The target is a bacterial polyketide cyclase.

Target sequence: MEENDNKQLIADMYGAMNKNVLGLMKKYWFEDMVWEGPAGVGTKHGLQEFEEDYRRDFINAFPDKHATDLVRVAEGDWVAGAGHQDTTFANSWLGIPPTGQKIRIRYMDFWRIAKDESTGERKLAENLVLIDILGVLEQAGYDVEKVLKFVGSKSPQFFLNPPESDNE

Starting minibinder: MSRHEREVEDIFDARLEAAREALEDADGGRAAAHARERIANLREQRENVRFIDEFNREEGIVFYDD

A model of the two together, with the target as the first chain:
């Protein structure tokens, strides 16, 4: 029963997310949500950060994006989904030049749903995300083995020597 | 540096300025912690973009405006 309601919340959120405009996610997510993105994107802390620092760039790059879950399952407070986003690669994303061509971006997500104690509403509190960025690069014409070798040879400070924490 | 690279750098500069202002305005506690986390994330993401920009330059990959 609650697991079906949780899957419906994700379906409703996808309806809003697929409109490709900012500001609609407030209905579905806690303000202090955490969005744990893939390598190259990183973790967003809070809905404002997620909307401004991730979704704005994604919508600009992929303004006609349509995400479809092929699998959506629920267990306890979690929903998991796997699917793809069909889109035109219209503007740069993560430094990758646009192609103007149709691409398919594969993803896997876990969402944690919690109850807002002040309203009784169920909202999204957490999202664990993998996005097939190598697939985007390959569809954009990159030699992905060269990209991987380049990343490995340059070993940026934040991959091997992450930014200093408050303990340092 | 290409026009796209400069535009992306300008976007990160603006976001970092906003996050630093939020840190200056914070009363401490949770608001300050969130502003610091945003600053750290923005710096890391900018470095990720800079690695791709460097790869593009070395491989001769360019943006076209048409």
């Amino acid at each position: 029963m609650e697991e079906n309601d949780n899957k419906q919340l994700i379906a409703d959120m996808y309806g809003a997310m697929n409109k490709n405009v900012l500001g609609l996610m407030k209905k579905y997510w806690f303000e202090d949500m955490v969005w744990e993105g893939p390598a190259g994107v990183g973790t967003k802390h809070g809905l404002q950060e997620f909307e401004e620092d991730y979704r704005r760039d994604f919508i600009n790059a992929f303004p006609d994006k349509h995400a479809t879950d092929l699998v959506r399952v629920a267990e306890g407070d979690w929903v998991a989904g796997a699917g793809h986003q069909d889109t035109t690669f219209a503007n740069s994303w993560l430094g990758i030049p646009p192609t103007g061509q149709k691409i398919r971006i594969r993803y896997m997500d876990f969402w944690r749903i919690a109850k807002d104690e002040s309203t009784g509403e169920r909202k999204l509190a957490e999202n664990l995300v993998l996005i097939d960025i190598l697939g985007v690069l390959e569809q954009a014409g990159y030699d992905v083995e060269k990209v991987l070798k380049f990343v490995g040879s340059k070993s940026p400070q934040f991959f091997l020597n992450p930014p200093e924490s408050d303990n340092e | 540096m290409s026009r796209h690279e400069r535009e992306v750098e300008d976007i990160f500069d603006a976001r970092l300025e906003a996050a630093r202002e939020a840190l200056e305005d914070a009363d401490g506690g949770r608001a300050a912690a969130h502003a610091r986390e945003r600053i750290a994330n923005l710096r890391e993401q900018r470095e990720n973009v800079r690695f791709i920009d460097e790869f593009n330059r070395e491989e001769g990959i360019v943006f076209y405006d048409d």

All structures here, and every verdict on whether binding rises, falls or holds, are computed rather than measured.

The first mutant changes binder phenylalanine 55 to methionine and phenylalanine 63 to leucine. Phe55, on the second helix, lies against the target's Tyr142, Lys146, Val147 and Phe150, while Phe63, in the terminal loop, rests on its Ser92, Pro97 and Pro98. Predicted binding is weaker. Met55 loses Lys146 and Leu63 keeps only Pro97, so flat rings probably cover these patches better. The starting design remains the current lead.

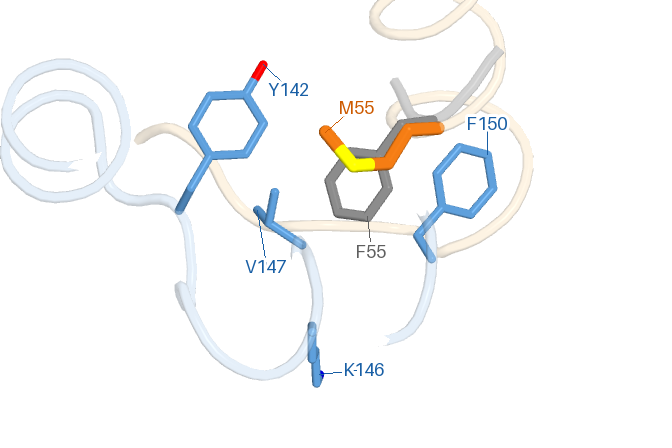
Phenylalanine 55 to methionine beside target Tyr142, Lys146, Val147 and Phe150, with the old side chain gray, the new one orange and target residues blue. Dashes in these pictures mark polar contacts in a single prediction; a bond that most other predictions lack is treated as absent in the text.

Mutant 2 changes valine 8 to glycine, arginine 38 to tyrosine, glutamate 59 to arginine and phenylalanine 63 to leucine. On the target, Val8 grazes Ser92, Arg38 pairs with Asp53, Glu59 pairs with Lys146, and Phe63 covers the prolines. Predicted binding is much weaker, and no reliable complex emerges. Removing salt bridges may contribute, as may glycine's tendency to loosen a helix.

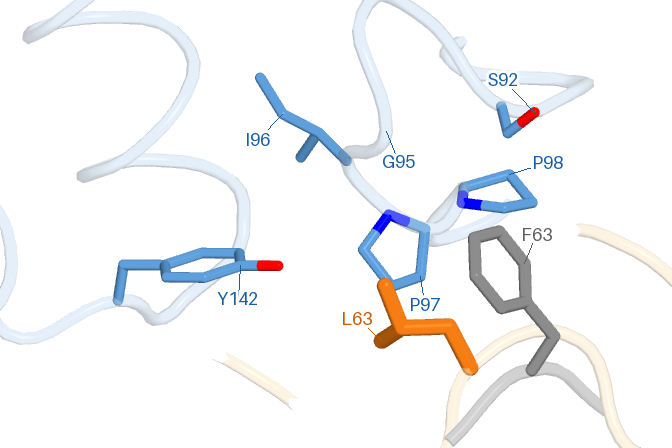
Phenylalanine 63 to leucine, overlaid on the starting pose near target Ser92, Pro97 and Pro98.

Next come arginine 15 to tyrosine and isoleucine 61 to methionine. Arg15, on the first helix, forms salt bridges with target Asp53 and Asp57 and a hydrogen bond to the Glu52 backbone. Loop residue Ile61 touches target Tyr142. The mutant has much weaker predicted binding and no trustworthy pose. Tyrosine cannot offer the acidic patch a positive charge, though Met61 may share the blame.

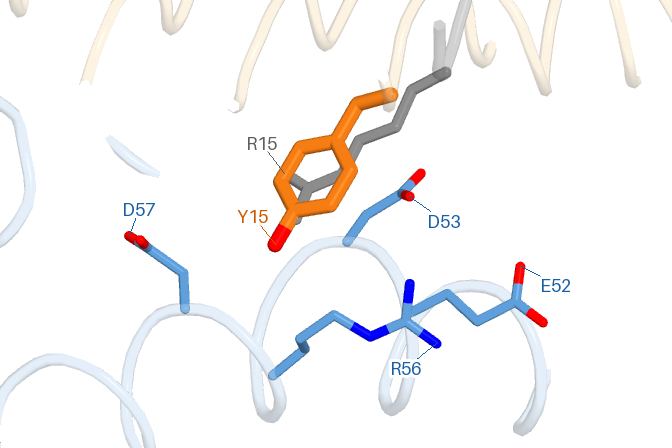
Arginine 15 to tyrosine beside target Glu52, Asp53, Arg56 and Asp57.

Mutant 4 replaces arginine 15 with glutamine and arginine 38 with asparagine. Both arginines pair with target Asp53, and Arg38 also lies against target Glu49. Predicted binding becomes much weaker, with the binder's placement uncertain. Amides can donate hydrogen bonds, but they are neutral and shorter than arginine, which probably leaves the target's carboxylates poorly matched.

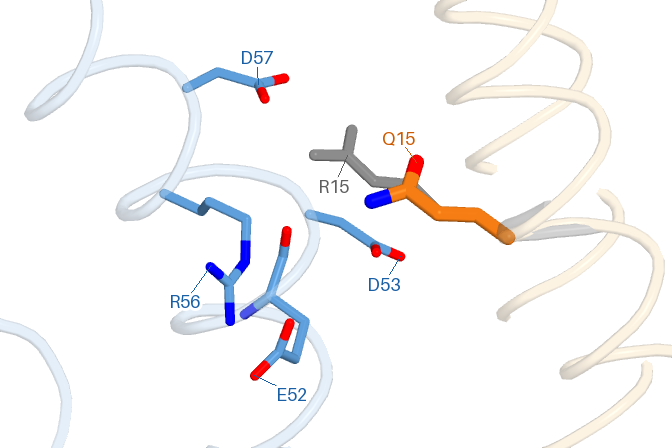
Arginine 15 to glutamine, overlaid on the starting pose near target Glu52, Asp53 and Asp57.

On the second helix, mutant 5 changes glutamine 45 to phenylalanine and asparagine 56 to threonine. Gln45 hydrogen-bonds to target Lys44, and Asn56 to target Tyr142 and the Gly95 backbone. The result is much weaker predicted binding, without a dependable structure. A bulky ring may crowd position 45, and threonine may not reach Asn56's partners.

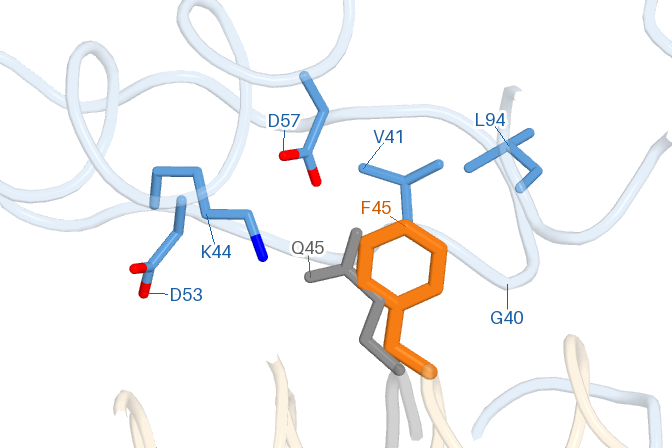
Glutamine 45 to phenylalanine among target Gly40, Val41, Lys44 and Leu94.

Mutant 6 takes the neighbors phenylalanine 55 to glutamine and asparagine 56 to glycine. Both meet target Tyr142, one by packing and the other by hydrogen bonding. Predicted binding is much weaker, and the complex cannot be modelled with confidence. The likely cost is losing nonpolar surface and a polar anchor on the same turn of helix.

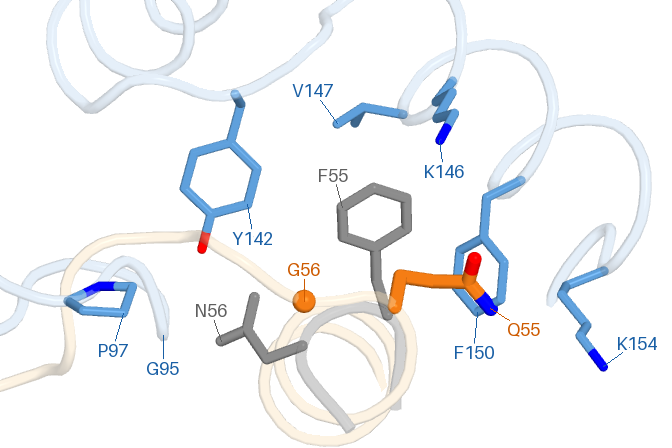
Phenylalanine 55 to glutamine and asparagine 56 to glycine, overlaid on the starting pose near target Gly95, Tyr142 and Phe150.

The seventh mutant carries leucine 42 to serine and glutamine 45 to tyrosine. Leu42 sits against target Asp53, and Gln45 bonds to target Lys44. Much weaker binding is predicted, with no settled pose. Both rings tried at position 45 accompany this outcome, which suggests limited room, but neither is tested alone.

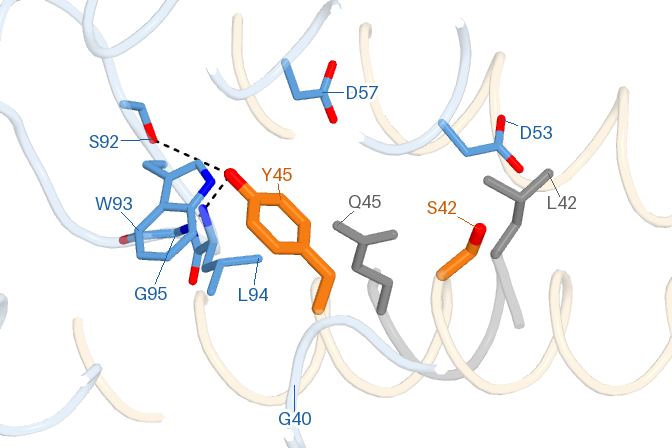
Glutamine 45 to tyrosine and leucine 42 to serine near target Gly40, Asp53, Asp57 and Leu94.

In mutant 8, phenylalanine 51 goes to glutamate and phenylalanine 55 to arginine. Phe51 leans on target Lys154, and Phe55 covers the patch around target Val147 and Phe150. Predicted binding turns out much weaker, and no convincing arrangement is found. Charged groups are costly to strip of water, so they probably suit this largely nonpolar surface poorly.

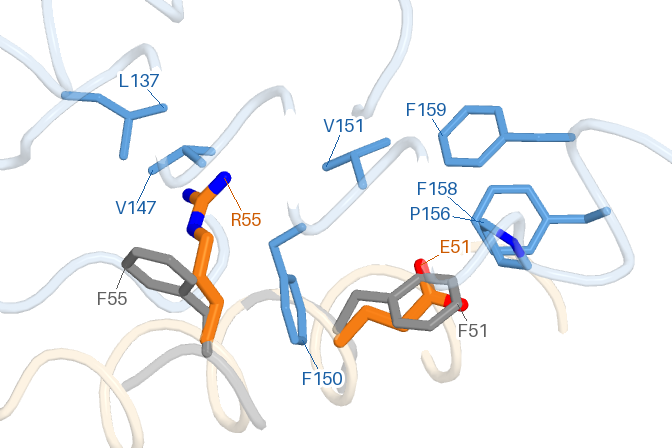
Phenylalanine 55 to arginine and phenylalanine 51 to glutamate, overlaid on the starting pose near target Val147, Phe150 and Val151.

Mutant 9 combines arginine 15 to glutamate, leucine 42 to asparagine, glutamate 44 to methionine and phenylalanine 55 to leucine. Arg15 and Leu42 meet target Asp53, Phe55 meets the Phe150 patch, and Glu44 has no consistent partner. The prediction is much weaker binding, again without a reliable pose. Repulsion between Glu15 and the target's aspartates is one plausible cause among several.

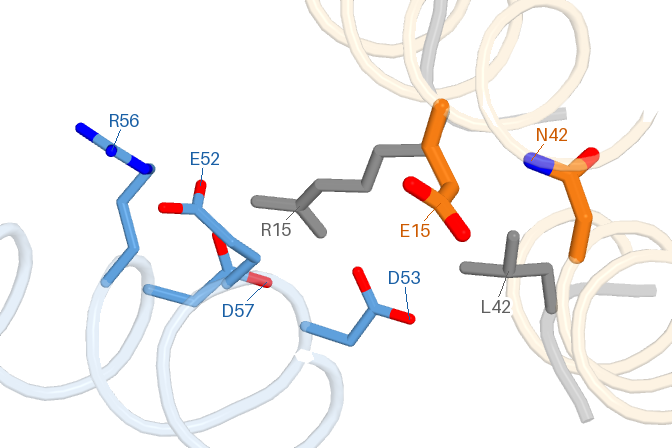
Arginine 15 to glutamate and leucine 42 to asparagine, overlaid on the starting pose near target Glu52, Asp53 and Asp57.

The tenth mutant changes arginine 38 to aspartate and phenylalanine 51 to isoleucine. Arg38 contacts target Glu49 and Asp53, while Phe51 contacts target Lys154. Predicted binding is much weaker, and the docking is uncertain. Asp38 would face like charges, a likely penalty that obscures any effect of Ile51.

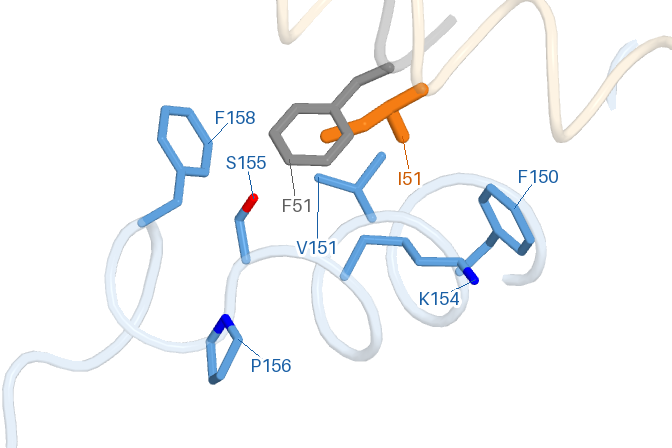
Phenylalanine 51 to isoleucine near target Phe150, Val151, Lys154 and Phe158.

Mutant 11 makes the replacements leucine 42 to isoleucine and phenylalanine 55 to leucine, at residues touching target Asp53 and the Phe150 patch respectively. Here too predicted binding is much weaker, with no credible complex. Both positions stay hydrophobic, so shape may matter: isoleucine branches close to the backbone, and leucine lacks a broad aromatic face.

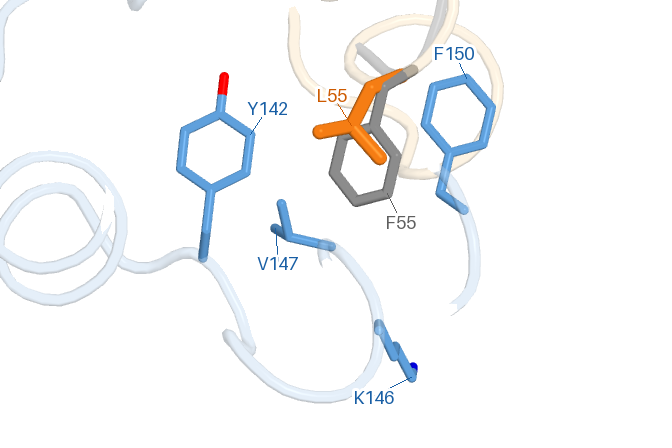
Phenylalanine 55 to leucine beside target Tyr142, Lys146, Val147 and Phe150.

Mutant 12 brings arginine 30 to phenylalanine, arginine 38 to lysine, glutamate 54 to arginine and phenylalanine 63 to tyrosine. The old charged residues pair with target Asp32, Asp53 and Lys154 respectively, and Phe63 lies on the target's prolines. Predicted binding comes out much weaker, and the pose is unresolved. Lost charge pairing at positions 30 and 54 could explain this, but no single replacement can be blamed.

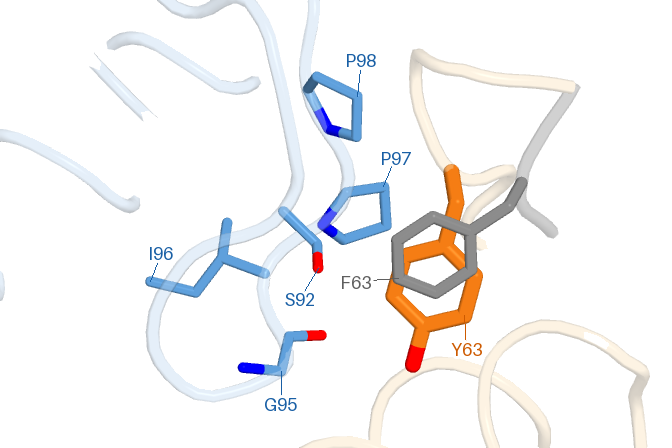
Phenylalanine 63 to tyrosine, overlaid on the starting pose near target Ser92, Gly95, Pro97 and Pro98.

Mutant 13 changes isoleucine 52 to leucine and phenylalanine 63 to tyrosine. Both face the same target loop, Ile52 at Gly95 and Phe63 at Ser92, Pro97 and Pro98. Predicted binding is much stronger. Leu52 additionally reaches target Ile96 and Tyr142, and Tyr63 keeps the ring's packing while hydrogen-bonding to the Gly95 backbone. Elsewhere, binder Arg15 gains a salt bridge to target Glu52, while hydrogen bonds from binder Asn56 to Gly95 and from Asn41 and Gln45 to target Lys44 disappear. A closer fit around the loop probably explains the gain, though the credit cannot be divided. Both replacements are carried forward in what is now the current lead.

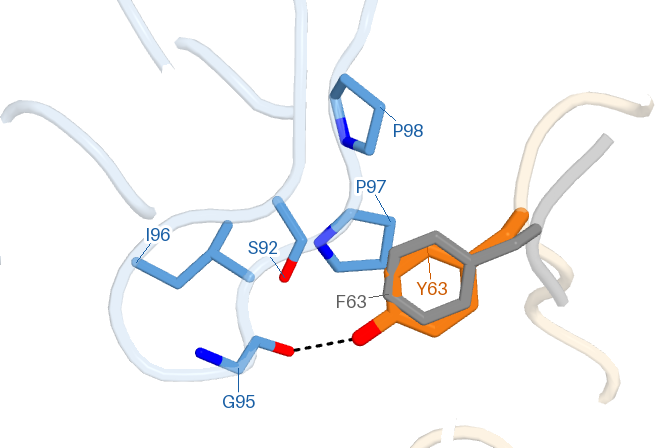
Phenylalanine 63 to tyrosine beside target Ser92, Gly95, Ile96, Pro97 and Pro98.

On that background, mutant 14 adds valine 8 to threonine, glutamate 47 to arginine, phenylalanine 51 to leucine and valine 62 to threonine. Val8 and Glu47 have no regular target partners, Phe51 touches target Lys154 and Ser155, and Val62 brushes target Pro97. Stronger binding is predicted. Arg47 forms a salt bridge with target Glu168, Leu51 retains Lys154, and binder Tyr63 gains a hydrogen bond to target Ser92. Neither threonine makes a lasting contact. The new charge pair is a plausible contributor, although it is not isolated. This mutant becomes the current lead, with all four replacements kept.

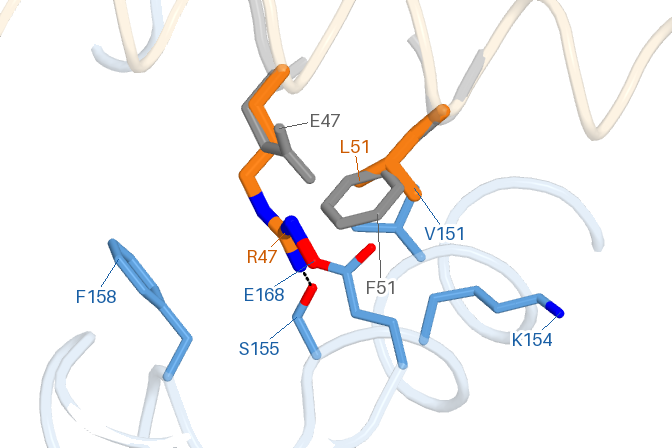
Phenylalanine 51 to leucine and glutamate 47 to arginine near target Lys154, Ser155 and Glu168.

Mutant 15 changes asparagine 41 to alanine, leucine 52 to phenylalanine, glutamate 54 to arginine and asparagine 56 to valine. On the target, Asn41 bonds to the Thr43 backbone, Leu52 touches Gly95, Ile96 and Tyr142, Glu54 pairs with Lys154, and Asn56 bonds to Tyr142. Predicted binding is much weaker than for the current lead. Both asparagine hydrogen bonds vanish, and Arg54 puts a positive charge near Lys154. Phe52 leaves the loop for target Leu137 and Val147, while binder Tyr63 loses its hydrogen bonds. The added packing apparently cannot repay these losses.

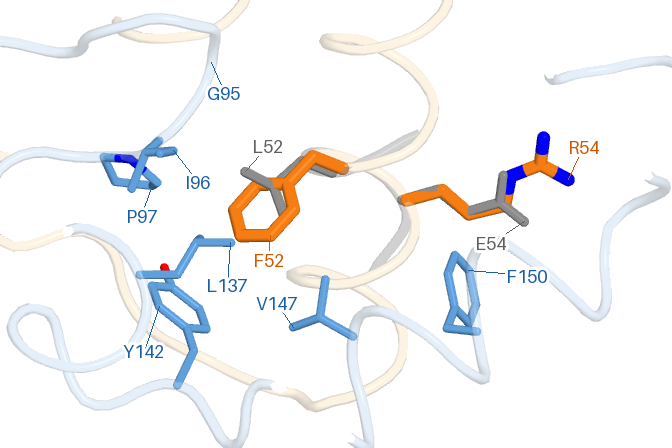
Leucine 52 to phenylalanine and glutamate 54 to arginine near target Gly95, Leu137, Tyr142 and Phe150.

In mutant 16, arginine 47 goes to tryptophan and phenylalanine 55 to valine. Arg47 pairs with target Glu168, and Phe55 spans the patch from target Tyr142 to Phe150. The pair gives weaker predicted binding. Trp47 trades the salt bridge for packing against target Phe158 and Pro163, and binder Tyr63 loses its bond to target Gly95. Val55 reaches only Phe150 and is probably too small for the site.

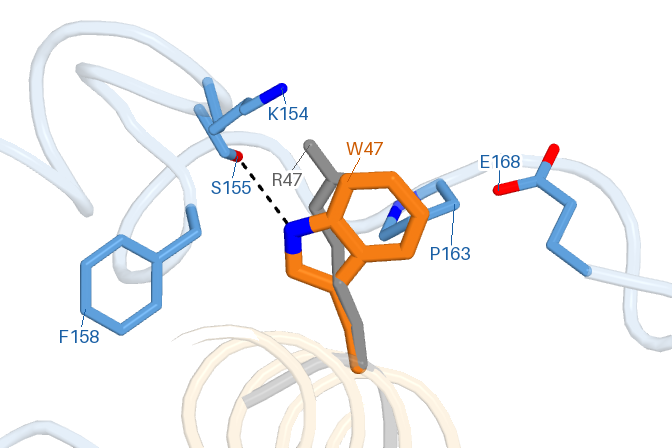
Arginine 47 to tryptophan near target Phe158, Pro163 and Glu168.

Mutant 17 changes histidine 4 to threonine and histidine 34 to asparagine. His4, on the first helix, skims target Ser92, while His34, on the second, touches and hydrogen-bonds to target His45. Predicted binding is essentially unchanged. Asn34 preserves both interactions, suggesting that an amide can stand in for the ring here. Thr4 has no stable contact, and binder Tyr63 loses its bond to Ser92 at little apparent cost. The current lead is retained.

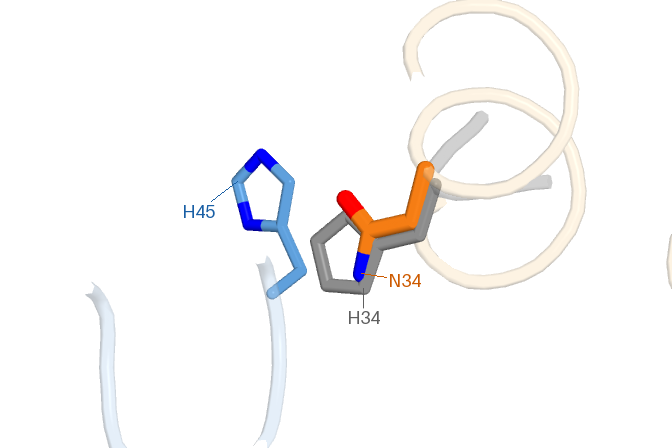
Histidine 34 to asparagine beside target His45.

Mutant 18 joins histidine 34 to asparagine with arginine 38 to asparagine, phenylalanine 55 to tryptophan and glutamate 58 to tryptophan. His34 meets target His45, Arg38 pairs with target Asp53, and Phe55 and Glu58 both touch target Phe150. Much weaker predicted binding follows. Asn34 and Trp55 keep the old partners, Asn38 offers Asp53 only a neutral hydrogen bond, and Trp58 scarcely reaches Phe150. Binder Arg15 also loses its salt bridge to target Glu52. Since mutant 17 tolerates Asn34, reduced charge pairing or tryptophan bulk is the likelier cause.

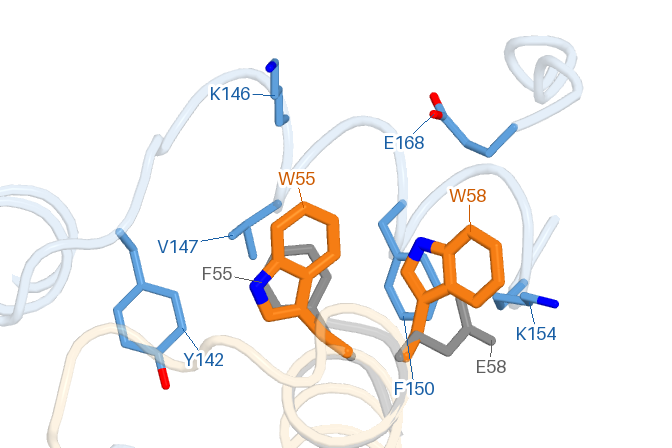
Phenylalanine 55 to tryptophan and glutamate 58 to tryptophan near target Tyr142, Lys146, Val147 and Phe150.

Mutant 19 has glutamate 37 to asparagine, leucine 52 to isoleucine, aspartate 53 to glutamate and asparagine 56 to histidine. Binder Glu37 and Asn56 hydrogen-bond to target His45 and Tyr142 respectively, while binder Leu52 lies against the target's Gly95 loop and binder Asp53 just grazes it. Predicted binding is weaker. His56 keeps its hydrogen bond and adds target Pro97, but Asn37 merely touches His45, Ile52 misses target Ile96, and binder Glu53 has no steady partner. The losses at positions 37 and 52 may outweigh the gain.

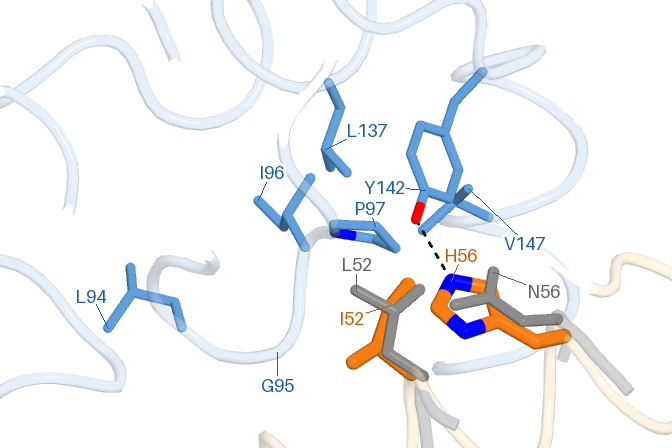
Leucine 52 to isoleucine and asparagine 56 to histidine near target Gly95, Ile96, Pro97 and Tyr142.

The best design overall is mutant 14, with a confidently modelled interface and much stronger predicted binding than the start. It carries Thr8, Arg47, Leu51, Leu52, Thr62 and Tyr63.

Final sequence: MSRHERETEDIFDARLEAAREALEDADGGRAAAHARERIANLREQRRNVRLLDEFNREEGITYYDD

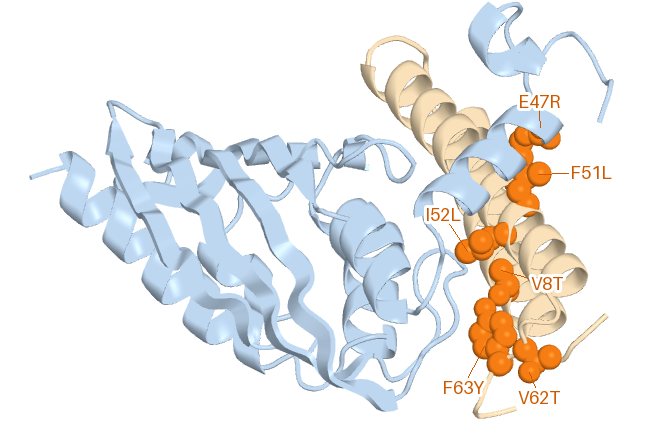
The final complex, with the target pale blue, the binder pale orange and side chains that differ from the start as orange spheres.

The predictions favor a binder that matches the target's charges: arginines at binder positions 15 and 38 facing the acidic patch around target Asp53, glutamates at 54 and 59 facing target Lys154 and Lys146, and possibly arginine at 47 for target Glu168.

For packing, they favor phenylalanine at binder position 55 against target Tyr142, Val147 and Phe150, leucine at 52 against target Gly95 and Ile96, and tyrosine at 63, which both covers the target's prolines and bonds to the Gly95 backbone. Leucine serves at 51. Hydrogen-bonding side chains suit binder positions 34 and 37 near target His45, 41 near target Thr43, and 56 near target Tyr142.

The predictions argue against neutralizing or reversing the paired charges, placing rings at binder position 45, and replacing Leu42 or Phe55, even with other hydrophobic residues. Because every mutant combines replacements, these preferences are inferred from patterns, and none is established for a single position alone.